# An antibody Fv against HigB1

The target is the probable endoribonuclease HigB1 from Mycobacterium tuberculosis.

Target sequence: MPPPDPAAMGTWKFFRASVDGRPVFKKEFDKLPDQARAALIVLMQRYLVGDLAAGSIKPIRGDILELRWHEANNHFRVLFFRWGQHPVALTAFYKNQQKTPKTKIETALDRQKIWKRAFGDTPPI

Starting Fv, numbered sequentially along each chain: VH: QVQLVQSGAEVKKPGASVKVSCKASGYTFTSYLINWMRQAPGQGLEWMGWILPRKGRTKYADKFQGRVTFTLDTSISTAYMELSRLRSDDTAVYYCARGDIKTPFESDYWGQGTLVTVSS VL: DVVMTQSPLSLPVTLGQPASISCRSSQSEDDFPIFFFLHWYLQKPGQSPQLLIYKLSNRFSGVPDRFSGSGSGTDFTLKISRVEAEDVGVYYCMQGLNGISTFGQGTKLEIK

Computed backbone of the complex, before any changes:
Amino acid sequence: MPPPDPAAMGTWKFFRASVDGRPVFKKEFDKLPDQARAALIVLMQRYLVGDLAAGSIKPIRGDILELRWHEANNHFRVLFFRWGQHPVALTAFYKNQQKTPKTKIETALDRQKIWKRAFGDTPPI
Amino acid sequence: QVQLVQSGAEVKKPGASVKVSCKASGYTFTSYLINWMRQAPGQGLEWMGWILPRKGRTKYADKFQGRVTFTLDTSISTAYMELSRLRSDDTAVYYCARGDIKTPFESDYWGQGTLVTVSS
Amino acid sequence: DVVMTQSPLSLPVTLGQPASISCRSSQSEDDFPIFFFLHWYLQKPGQSPQLLIYKLSNRFSGVPDRFSGSGSGTDFTLKISRVEAEDVGVYYCMQGLNGISTFGQGTKLEIK
């Protein structure tokens, strides 16, 4: 799961529908409890440096990956994809079951398409 | 007793390269990042980038991309920063610091600094 | 392109009095899950920088409790409740975001 080139580490991008669009991902992420946000941010940073523990990331569908954290039965997720070297966070949510809801997967796939249309299939040079 | 000990001061001519070493002790070298910063005389701190010893991964600040290279010798717990094509405005004190991966690159323990003077 | 802006840049303080240093991020508030990663450093004359406060408000080991950090949105504050002679130096805020460290320009604290 680490980035393929250590000399070319990317940065996290956060979904919005256009360059000047509303911060859709941030609004979803900010609804999560403080502890979940802090934990997911740590996992996002560890992803960039290629230091994630096994089980922190799960492939979901197509290019969509799931960053995972839980406390007791409360499961918190970030769905993202790789846009060249950059992970793009598409949606964040809570669930009380381990299985990712179909609607969240469909939202992530739709947002991936919107991102690529707005910003290109690959990052600019 | 976390400690970062850097190589001694250097005087270089424009166009040359410099390589600064940073020897770490008192902790598990591969568990933390090494950040590199510099500080020109009378100026503030400037981040140059980092290297992750376990995996050799690097990030370079855009300003230094193409001129700076970070390397390691994990057998002696030492990180290196090489800056090429030096010019007079590269005169600065260069610092290494240990960075915590979990707290985005907080630099908790710093080396003593290495003065690099670039003069004609 | 995040810029961290400190105010004031020069801070003369009477010994024993409080001091306050402001730091503002140019990062959009809309990107704000990330400001848990604001840190403060002190560089005493002739020394390397040292970590004072990490993750907004946590004192690093050995830092006296007269130092406190706070903030919300894009605005952050370091406070010293009673300035002592050993507090002289240059204070830097630093934002760690997306694997990038960005320092403020520094605030020089002096005893007047």
């Amino acid at each position: 799961m680490p980035p393929p080139d250590p000399a070319a580490m990317g940065t996290w991008k956060f979904f919005r529908a256009s360059v000047d669009g509303r911060p859709v991902f941030k609004k979803e992420f900010d609804k999560l409890p403080d502890q979940a946000r802090a934990a997911l941010i740590v996992l996002m940073q560890r992803y960039l440096v290629g230091d994630l523990a096994a089980g922190s990331i799960k492939p979901i569908r197509g290019d969509i990956l799931e960053l995972r954290w839980h406390e007791a039965n409360n499961h918190f997720r970030v769905l993202f994809f790789r846009w060249g070297q950059h992970p793009v966070a598409l949606t964040a949510f809570y669930k009380n079951q381990q299985k990712t809801p179909k609607t969240k997967i469909e939202t992530a796939l739709d947002r991936q398409k919107i991102w690529k249309r707005a910003f290109g299939d690959t990052p600019p040079i | 007793q976390v400690q970062l000990v850097q190589s001694g001061a250097e005087v270089k001519k424009p166009g040359a390269s410099v390589k600064v070493s940073c020897k770490a002790s008192g902790y598990t070298f591969t568990s933390y990042l090494i950040n590199w910063m510099r500080q020109a005389p009378g100026q503030g701190l400037e981040w140059m980038g980092w290297i992750l010893p376990r995996k050799g991964r690097t990030k370079y600040a855009d300003k230094f991309q193409g001129r700076v290279t970070f390397t390691l010798d994990t057998s002696i717990s030492t990180a290196y920063m090489e800056l090429s094509r030096l010019r007079s405005d590269d005169t600065a004190v260069y610092y290494c610091a240990r960075g915590d991966i979990k707290t985005p690159f907080e630099s908790d323990y710093w080396g003593q600094g290495t003065l690099v003077t670039v003069s004609s | 392109d995040v810029v961290m802006t400190q105010s004031p840049l020069s801070l003369p303080v009477t010994l024993g009095q409080p001091a306050s240093i402001s730091c503002r991020s140019s990062q959009s508030e809309d990107d704000f899950p990330i400001f848990f990663f604001l840190h403060w450093y002190l560089q005493k004359p002739g020394q390397s920088p040292q970590l004072l406060i990490y993750k907004l408000s946590n004192r690093f080991s050995g830092v006296p409790d007269r130092f406190s950090g706070s903030g919300s949105g894009t605005d952050f504050t370091l406070k010293i409740s009673r300035v002592e002679a050993e507090d002289v130096g240059v204070y830097y805020c630093m934002q760690g975001l997306n694997g990038i460290s960005t320092f403020g320009q520094g605030t020089k604290l002096e005893i007047k």

Every structure and effect on binding here is a prediction model's educated guess, not a measurement.

## CDR-L3, CDR-L1 and the heavy-chain loops

What happens if the starting design takes heavy-chain P104T with light-chain D31W and G99I?

Result: Predicted affinity is about the same, and the start remains the working design. Light-chain Ile99 keeps glycine's backbone hydrogen bond to target Gln45 and adds packing against target Gln45, Leu48 and Val49. However, light-chain Trp31 trades a salt bridge with target Arg16 for contact with Phe14, and heavy-chain Thr104 loosens proline's contact with target Gln45. Gains and losses may cancel.

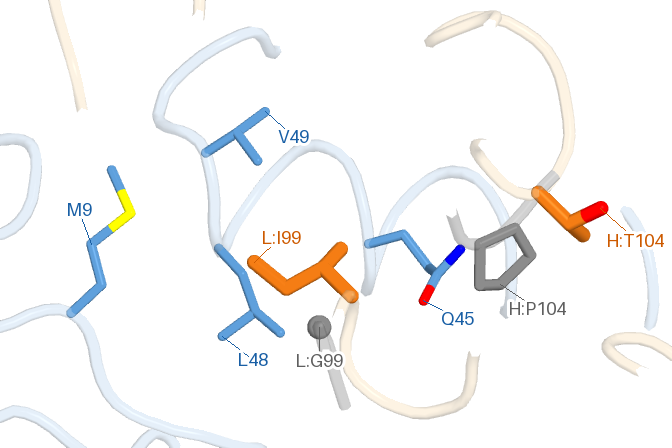
Light-chain G99I and heavy-chain P104T, old side chains gray and new ones orange, with target Met9, Gln45, Leu48 and Val49 in blue. The close-ups each come from a single predicted structure, whose polar contacts are dashed; a bond that most other predictions lack is treated as absent in the text.

What about heavy-chain R57L with light-chain N98P and G99S?

Result: Predicted affinity is lower, so the variant is dropped. Originally, heavy-chain Arg57 rests on target Pro6 and Gly50, and light-chain Asn98 hydrogen-bonds to the target's Trp12 backbone. The variant cannot be placed reliably, leaving no contacts to compare. Proline might distort CDR-L3, but that is conjecture.

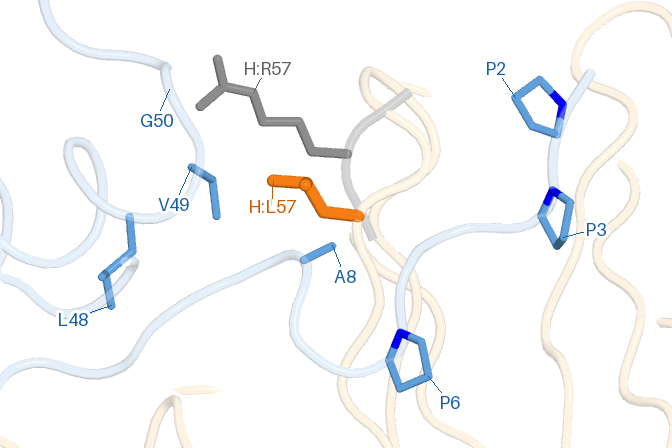
Heavy-chain R57L, with target residues including Pro6, Val49 and Gly50.

How does CDR-L1 respond to light-chain D30K, D31W and F36Y?

Result: The set is predicted to be harmless, but brings no gain and is not kept. Light-chain Trp31 lies against target Phe14, Phe25 and Lys26, and light-chain Tyr36 adds target Ala38. In exchange, light-chain Lys30 leaves target Pro23, the pose shifts, and salt bridges to target Arg16 and Asp51 disappear.

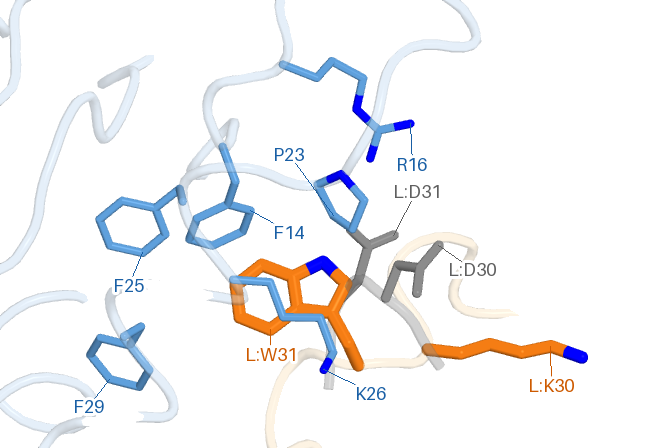
Light-chain D31W and D30K, with target Phe14, Arg16, Pro23 and Lys26.

What do light-chain D30N, F32W and G99A do together?

Result: Predicted affinity increases, and this becomes the working design. Light-chain Trp32 meets target Phe14, whereas phenylalanine met Lys26. Light-chain Asn30 still touches target Pro23, and light-chain Ala99 retains the backbone bond to target Gln45. A broad indole against an aromatic ring plausibly helps, although no mutation is tested alone.

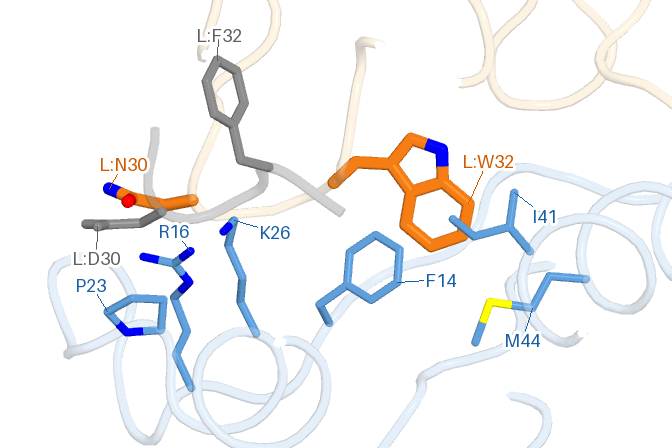
Light-chain F32W and D30N, with target Phe14, Pro23 and Lys26.

Suppose light-chain P33L and G96N are added, in CDR-L1 and CDR-L3?

Result: The pair is predicted to stabilize the complex and is carried forward. Light-chain Leu33 contacts target Phe14, where proline touched Ile41, and light-chain Asn30 joins it on that ring. Light-chain Asn96 preserves glycine's backbone bond to target Gln45. Fuller burial of target Phe14 may explain the gain, as may a less flexible CDR-L3.

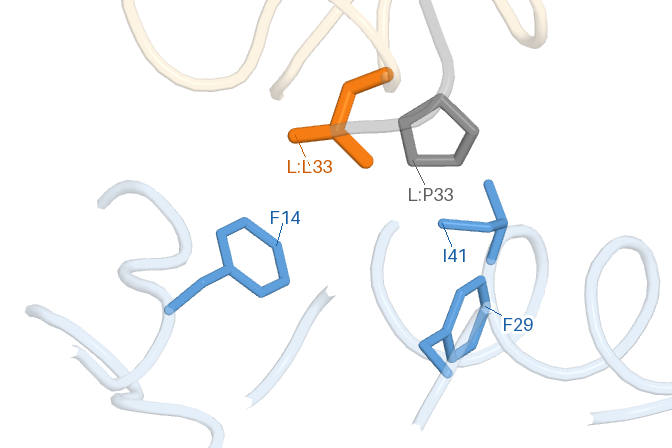
Light-chain P33L, with target Phe14, Phe29 and Ile41.

## CDR-H3 and the helical face of the target

How do heavy-chain K102L and T103F fare in CDR-H3?

Result: Predicted affinity decreases sharply, and both are discarded. Heavy-chain Leu102, like lysine, only grazes the target. Heavy-chain Phe103 reaches target Val42, where threonine had no steady partner, but neighbouring heavy-chain Pro104 loses target Val42 and Gln45. The bulky ring may unseat the loop while burying little.

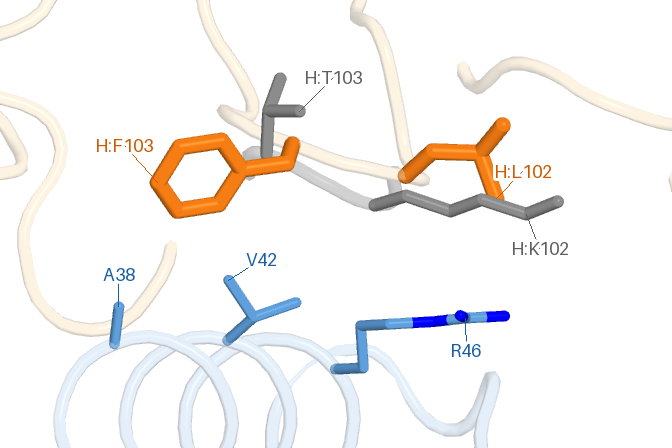
Heavy-chain K102L and T103F, with target Ala38, Val42 and Arg46.

What comes of two new hydroxyl groups, from heavy-chain P104S and light-chain F36Y?

Result: Predicted affinity hardly moves, and the working design stands. Light-chain Tyr36 keeps target Ala38 and Ile41 and adds a hydrogen bond to Arg37. Heavy-chain Ser104 gives up most of proline's packing on target Val42 and Gln45, perhaps offsetting that bond.

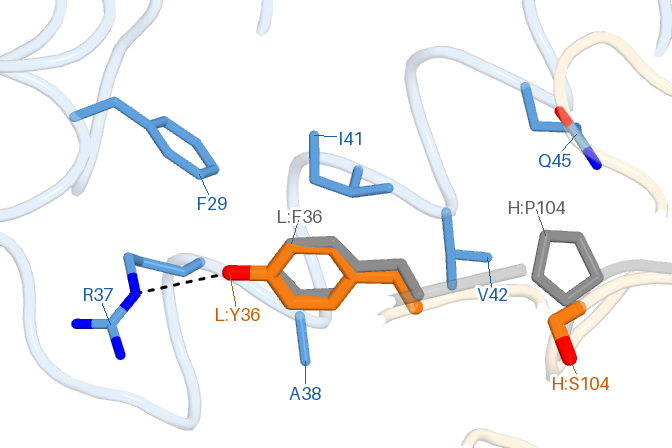
Light-chain F36Y and heavy-chain P104S, with target Arg37, Ala38, Ile41, Val42 and Gln45.

And heavy-chain R57F combined with light-chain F36E and N98F?

Result: These are predicted to be harmless overall, and none is adopted. Light-chain Phe98 exchanges asparagine's bond to the target's Trp12 backbone for packing on Trp12 and Phe14. Heavy-chain Phe57 settles on target Pro6 and Gly50, where arginine's contact is only slight. Light-chain Glu36 loses target Ala38 and puts a charge beside nonpolar Ile41, a possible counterweight.

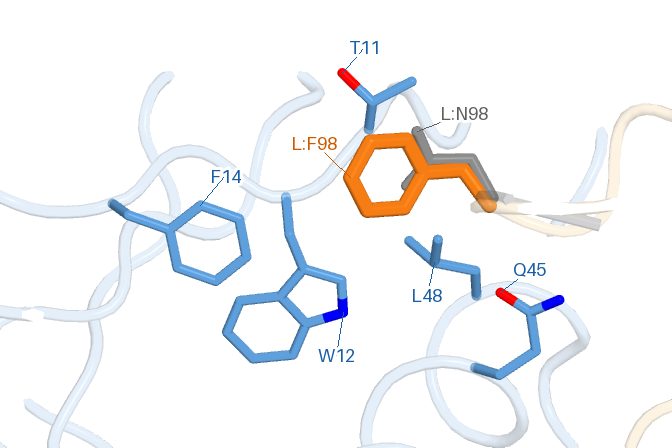
Light-chain N98F, with target Thr11, Trp12, Phe14, Gln45 and Leu48.

What if side chains shrink, through heavy-chain P104G and light-chain W32F and F37L?

Result: Predicted affinity is essentially unchanged, as is the working design. Light-chain Phe32 covers target Phe14, Lys26 and Phe29 as tryptophan does, and adds Phe25. Light-chain Leu37 retains target Ile41 and Gln45, while heavy-chain Gly104 merely brushes the helix that proline presses on. In this setting, smaller hydrophobic residues seem sufficient at both light-chain positions.

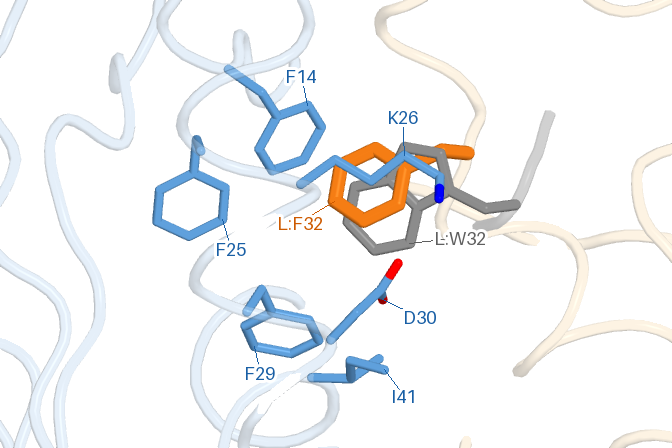
Light-chain W32F, with target Phe14, Phe25, Lys26 and Phe29.

## Around target Gln45, Arg46 and Asp51

What follows from heavy-chain R54Y in CDR-H2 and T103L in CDR-H3?

Result: The pair is predicted to be harmful and is set aside. Heavy-chain Arg54 forms a salt bridge with target Asp51, despite the like charge of target Arg46 nearby, and neutral tyrosine scarcely reaches that aspartate. Heavy-chain Leu103, like threonine, finds no steady contact. Either the lost charge pair or an unburied hydrophobic group could be responsible.

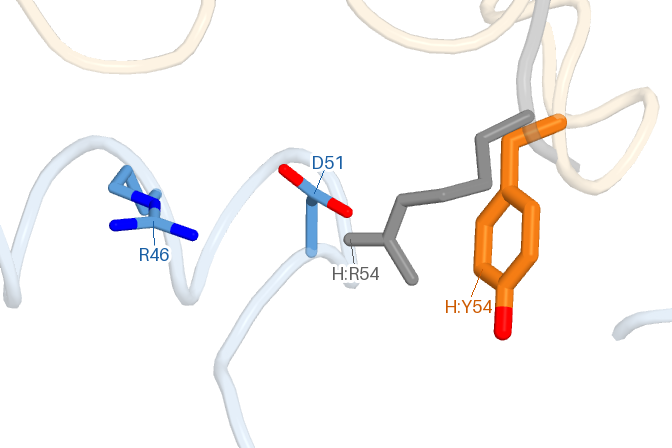
Heavy-chain R54Y, with target Arg46 and Asp51.

Where do heavy-chain I101T and light-chain F35E and L56V lead?

Result: Predicted affinity is higher, and all three enter the working design. Heavy-chain Ile101 leans on target Arg46, whereas threonine only skims target Val42, Arg46 and Asp51. Neither light-chain position touches the target steadily, before or after, although light-chain Leu33 gains target Ile41. A small polar residue may suit the charged patch, but the contacts do not really explain the gain.

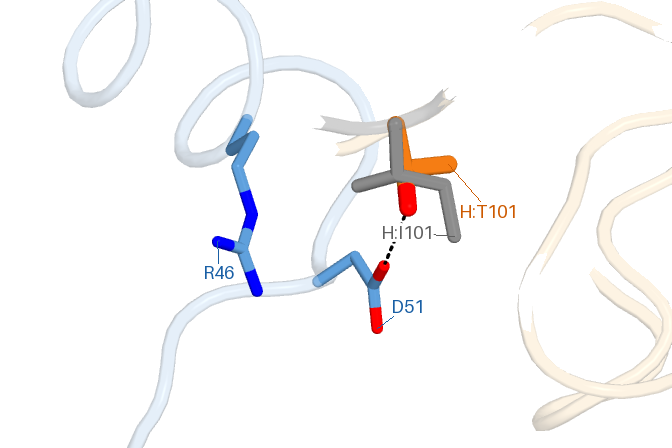
Heavy-chain I101T, with target Arg46 and Asp51.

What is the effect of heavy-chain R57I with light-chain N98H?

Result: Predicted affinity stays level, so neither is retained. Heavy-chain Ile57 touches target Pro6 and Ala7 but lacks arginine's hydrogen bond to the target's Val49 backbone. Light-chain His98 keeps asparagine's contacts and adds target Trp12. Both positions appear to accept varied side chains.

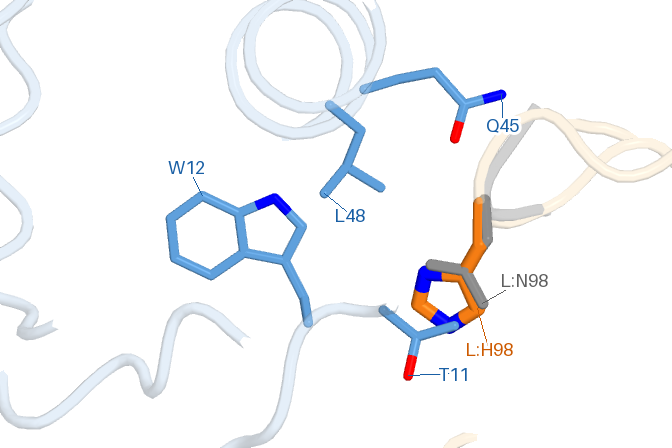
Light-chain N98H, with target Thr11, Trp12, Gln45 and Leu48.

How about heavy-chain R54K and F105T with light-chain F37Q?

Result: This variant is predicted to be harmless, without displacing the working design. Heavy-chain Lys54 preserves the salt bridge to target Asp51, suggesting that either positive residue serves. Heavy-chain Thr105 loses phenylalanine's hold on target Gln45, Arg46 and Val49, and light-chain Gln37 keeps target Gln45 but loses Ile41. New contacts may compensate, including a salt bridge from heavy-chain Lys55 to target Asp5.

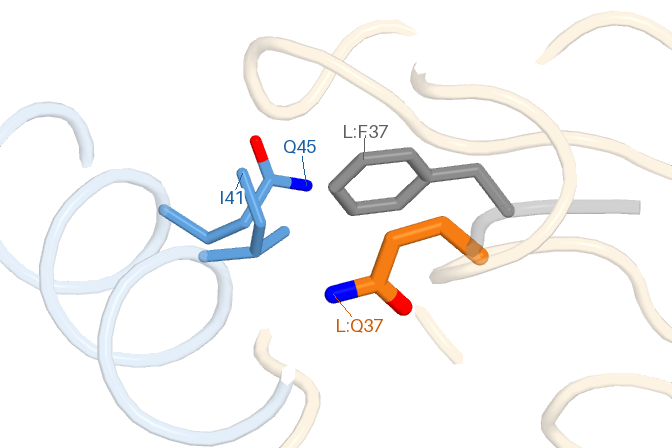
Light-chain F37Q, with target Ile41 and Gln45.

## The CDR-H2 and CDR-L1 flanks

What do heavy-chain W50V and T101D bring alongside light-chain L33Y?

Result: They are predicted to destabilize the complex and are left out. Heavy-chain Trp50 spans target Met9 and Val49, and valine reaches neither. The pose shifts and heavy-chain Arg54 loses its salt bridge. New hydrogen bonds, from light-chain Tyr33 to target Asp30 and from the heavy-chain Asp101 backbone to target Arg46, apparently cannot repay those losses.

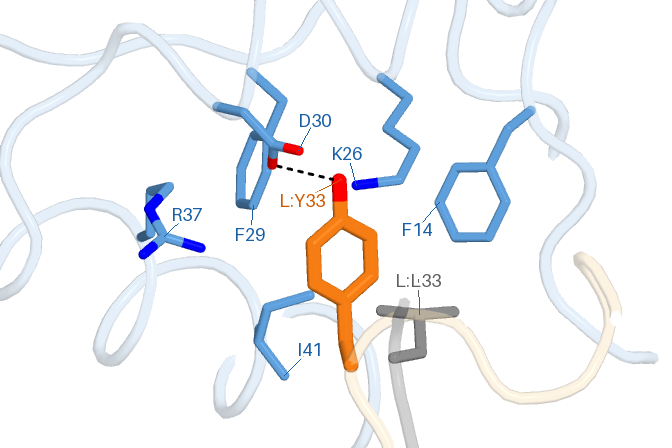
Light-chain L33Y, with target Phe14, Phe29, Asp30 and Ile41.

What happens with heavy-chain W50Y and L52Y plus light-chain N98T?

Result: Predicted affinity is much lower, and the working design holds. Heavy-chain Tyr50 keeps target Val49 but loses Met9, while heavy-chain Tyr52 adds a hydrogen bond to target Asp51. Light-chain Thr98 loses target Leu48, and light-chain Ala99 no longer bonds to target Gln45. Both variants that replace heavy-chain Trp50 fare poorly, which suggests its large ring matters, though neither isolates it.

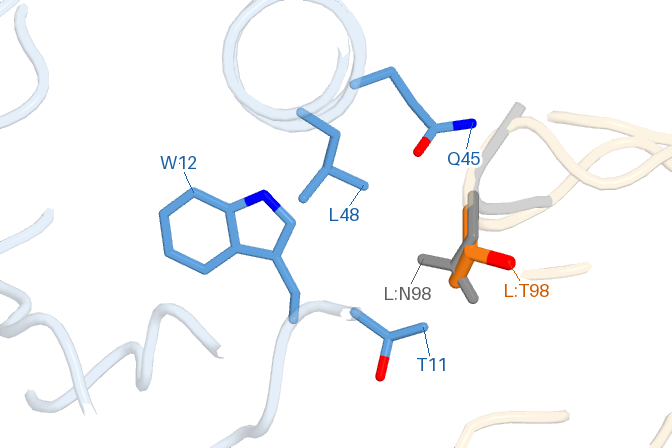
Light-chain N98T, with target Thr11, Trp12, Gln45 and Leu48.

What if a negative charge moves along CDR-L1, through light-chain E29Y and F36E?

Result: The pair is predicted to be very harmful and is rejected. Light-chain Tyr29 replaces glutamate's salt bridge to target Arg16 with packing on target Val19 and Phe119. Light-chain Glu36 again loses target Ala38. Because F36E is tolerated earlier, albeit in different company, suspicion falls mainly on the lost salt bridge.

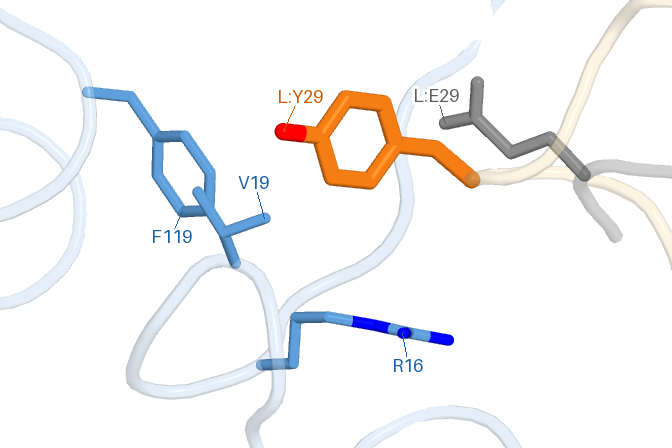
Light-chain E29Y, with target Arg16, Val19 and Phe119.

## The whole interface

The best design carries heavy-chain I101T and light-chain D30N, F32W, P33L, F35E, L56V, G96N and G99A. Its predicted affinity is far higher than the start's, and its interface is modelled with confidence.

Final sequence: VH: QVQLVQSGAEVKKPGASVKVSCKASGYTFTSYLINWMRQAPGQGLEWMGWILPRKGRTKYADKFQGRVTFTLDTSISTAYMELSRLRSDDTAVYYCARGDTKTPFESDYWGQGTLVTVSS VL: DVVMTQSPLSLPVTLGQPASISCRSSQSENDWLIEFFLHWYLQKPGQSPQLLIYKVSNRFSGVPDRFSGSGSGTDFTLKISRVEAEDVGVYYCMQNLNAISTFGQGTKLEIK

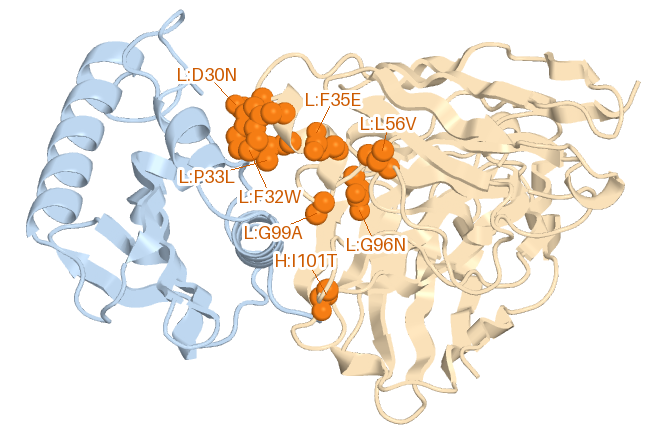
The final complex, with the target pale blue, the binder pale orange and side chains that differ from the start as orange spheres.

What, then, does HigB1 want from a binder? On the light chain, the predictions favor hydrophobic side chains at positions 32 and 33 over target Phe14, Phe29 and Ile41, an aromatic ring at light-chain 36, and an acid at light-chain 29 facing target Arg16. The backbone of light-chain residues 96, 98 and 99 supplies hydrogen bonds to target Gln45.

On the heavy chain, they favor tryptophan at 50 across target Met9 and Val49, a positive residue at 54 opposite target Asp51, and possibly a small polar residue at 101. Heavy-chain 57, 104 and 105 and light-chain 37 look more forgiving.

The predictions argue against bulky hydrophobic residues at heavy-chain 103, smaller residues at heavy-chain 50, loss of the charge at light-chain 29 or heavy-chain 54, and perhaps proline or threonine at light-chain 98. Since every variant combines mutations, each of these preferences remains an inference.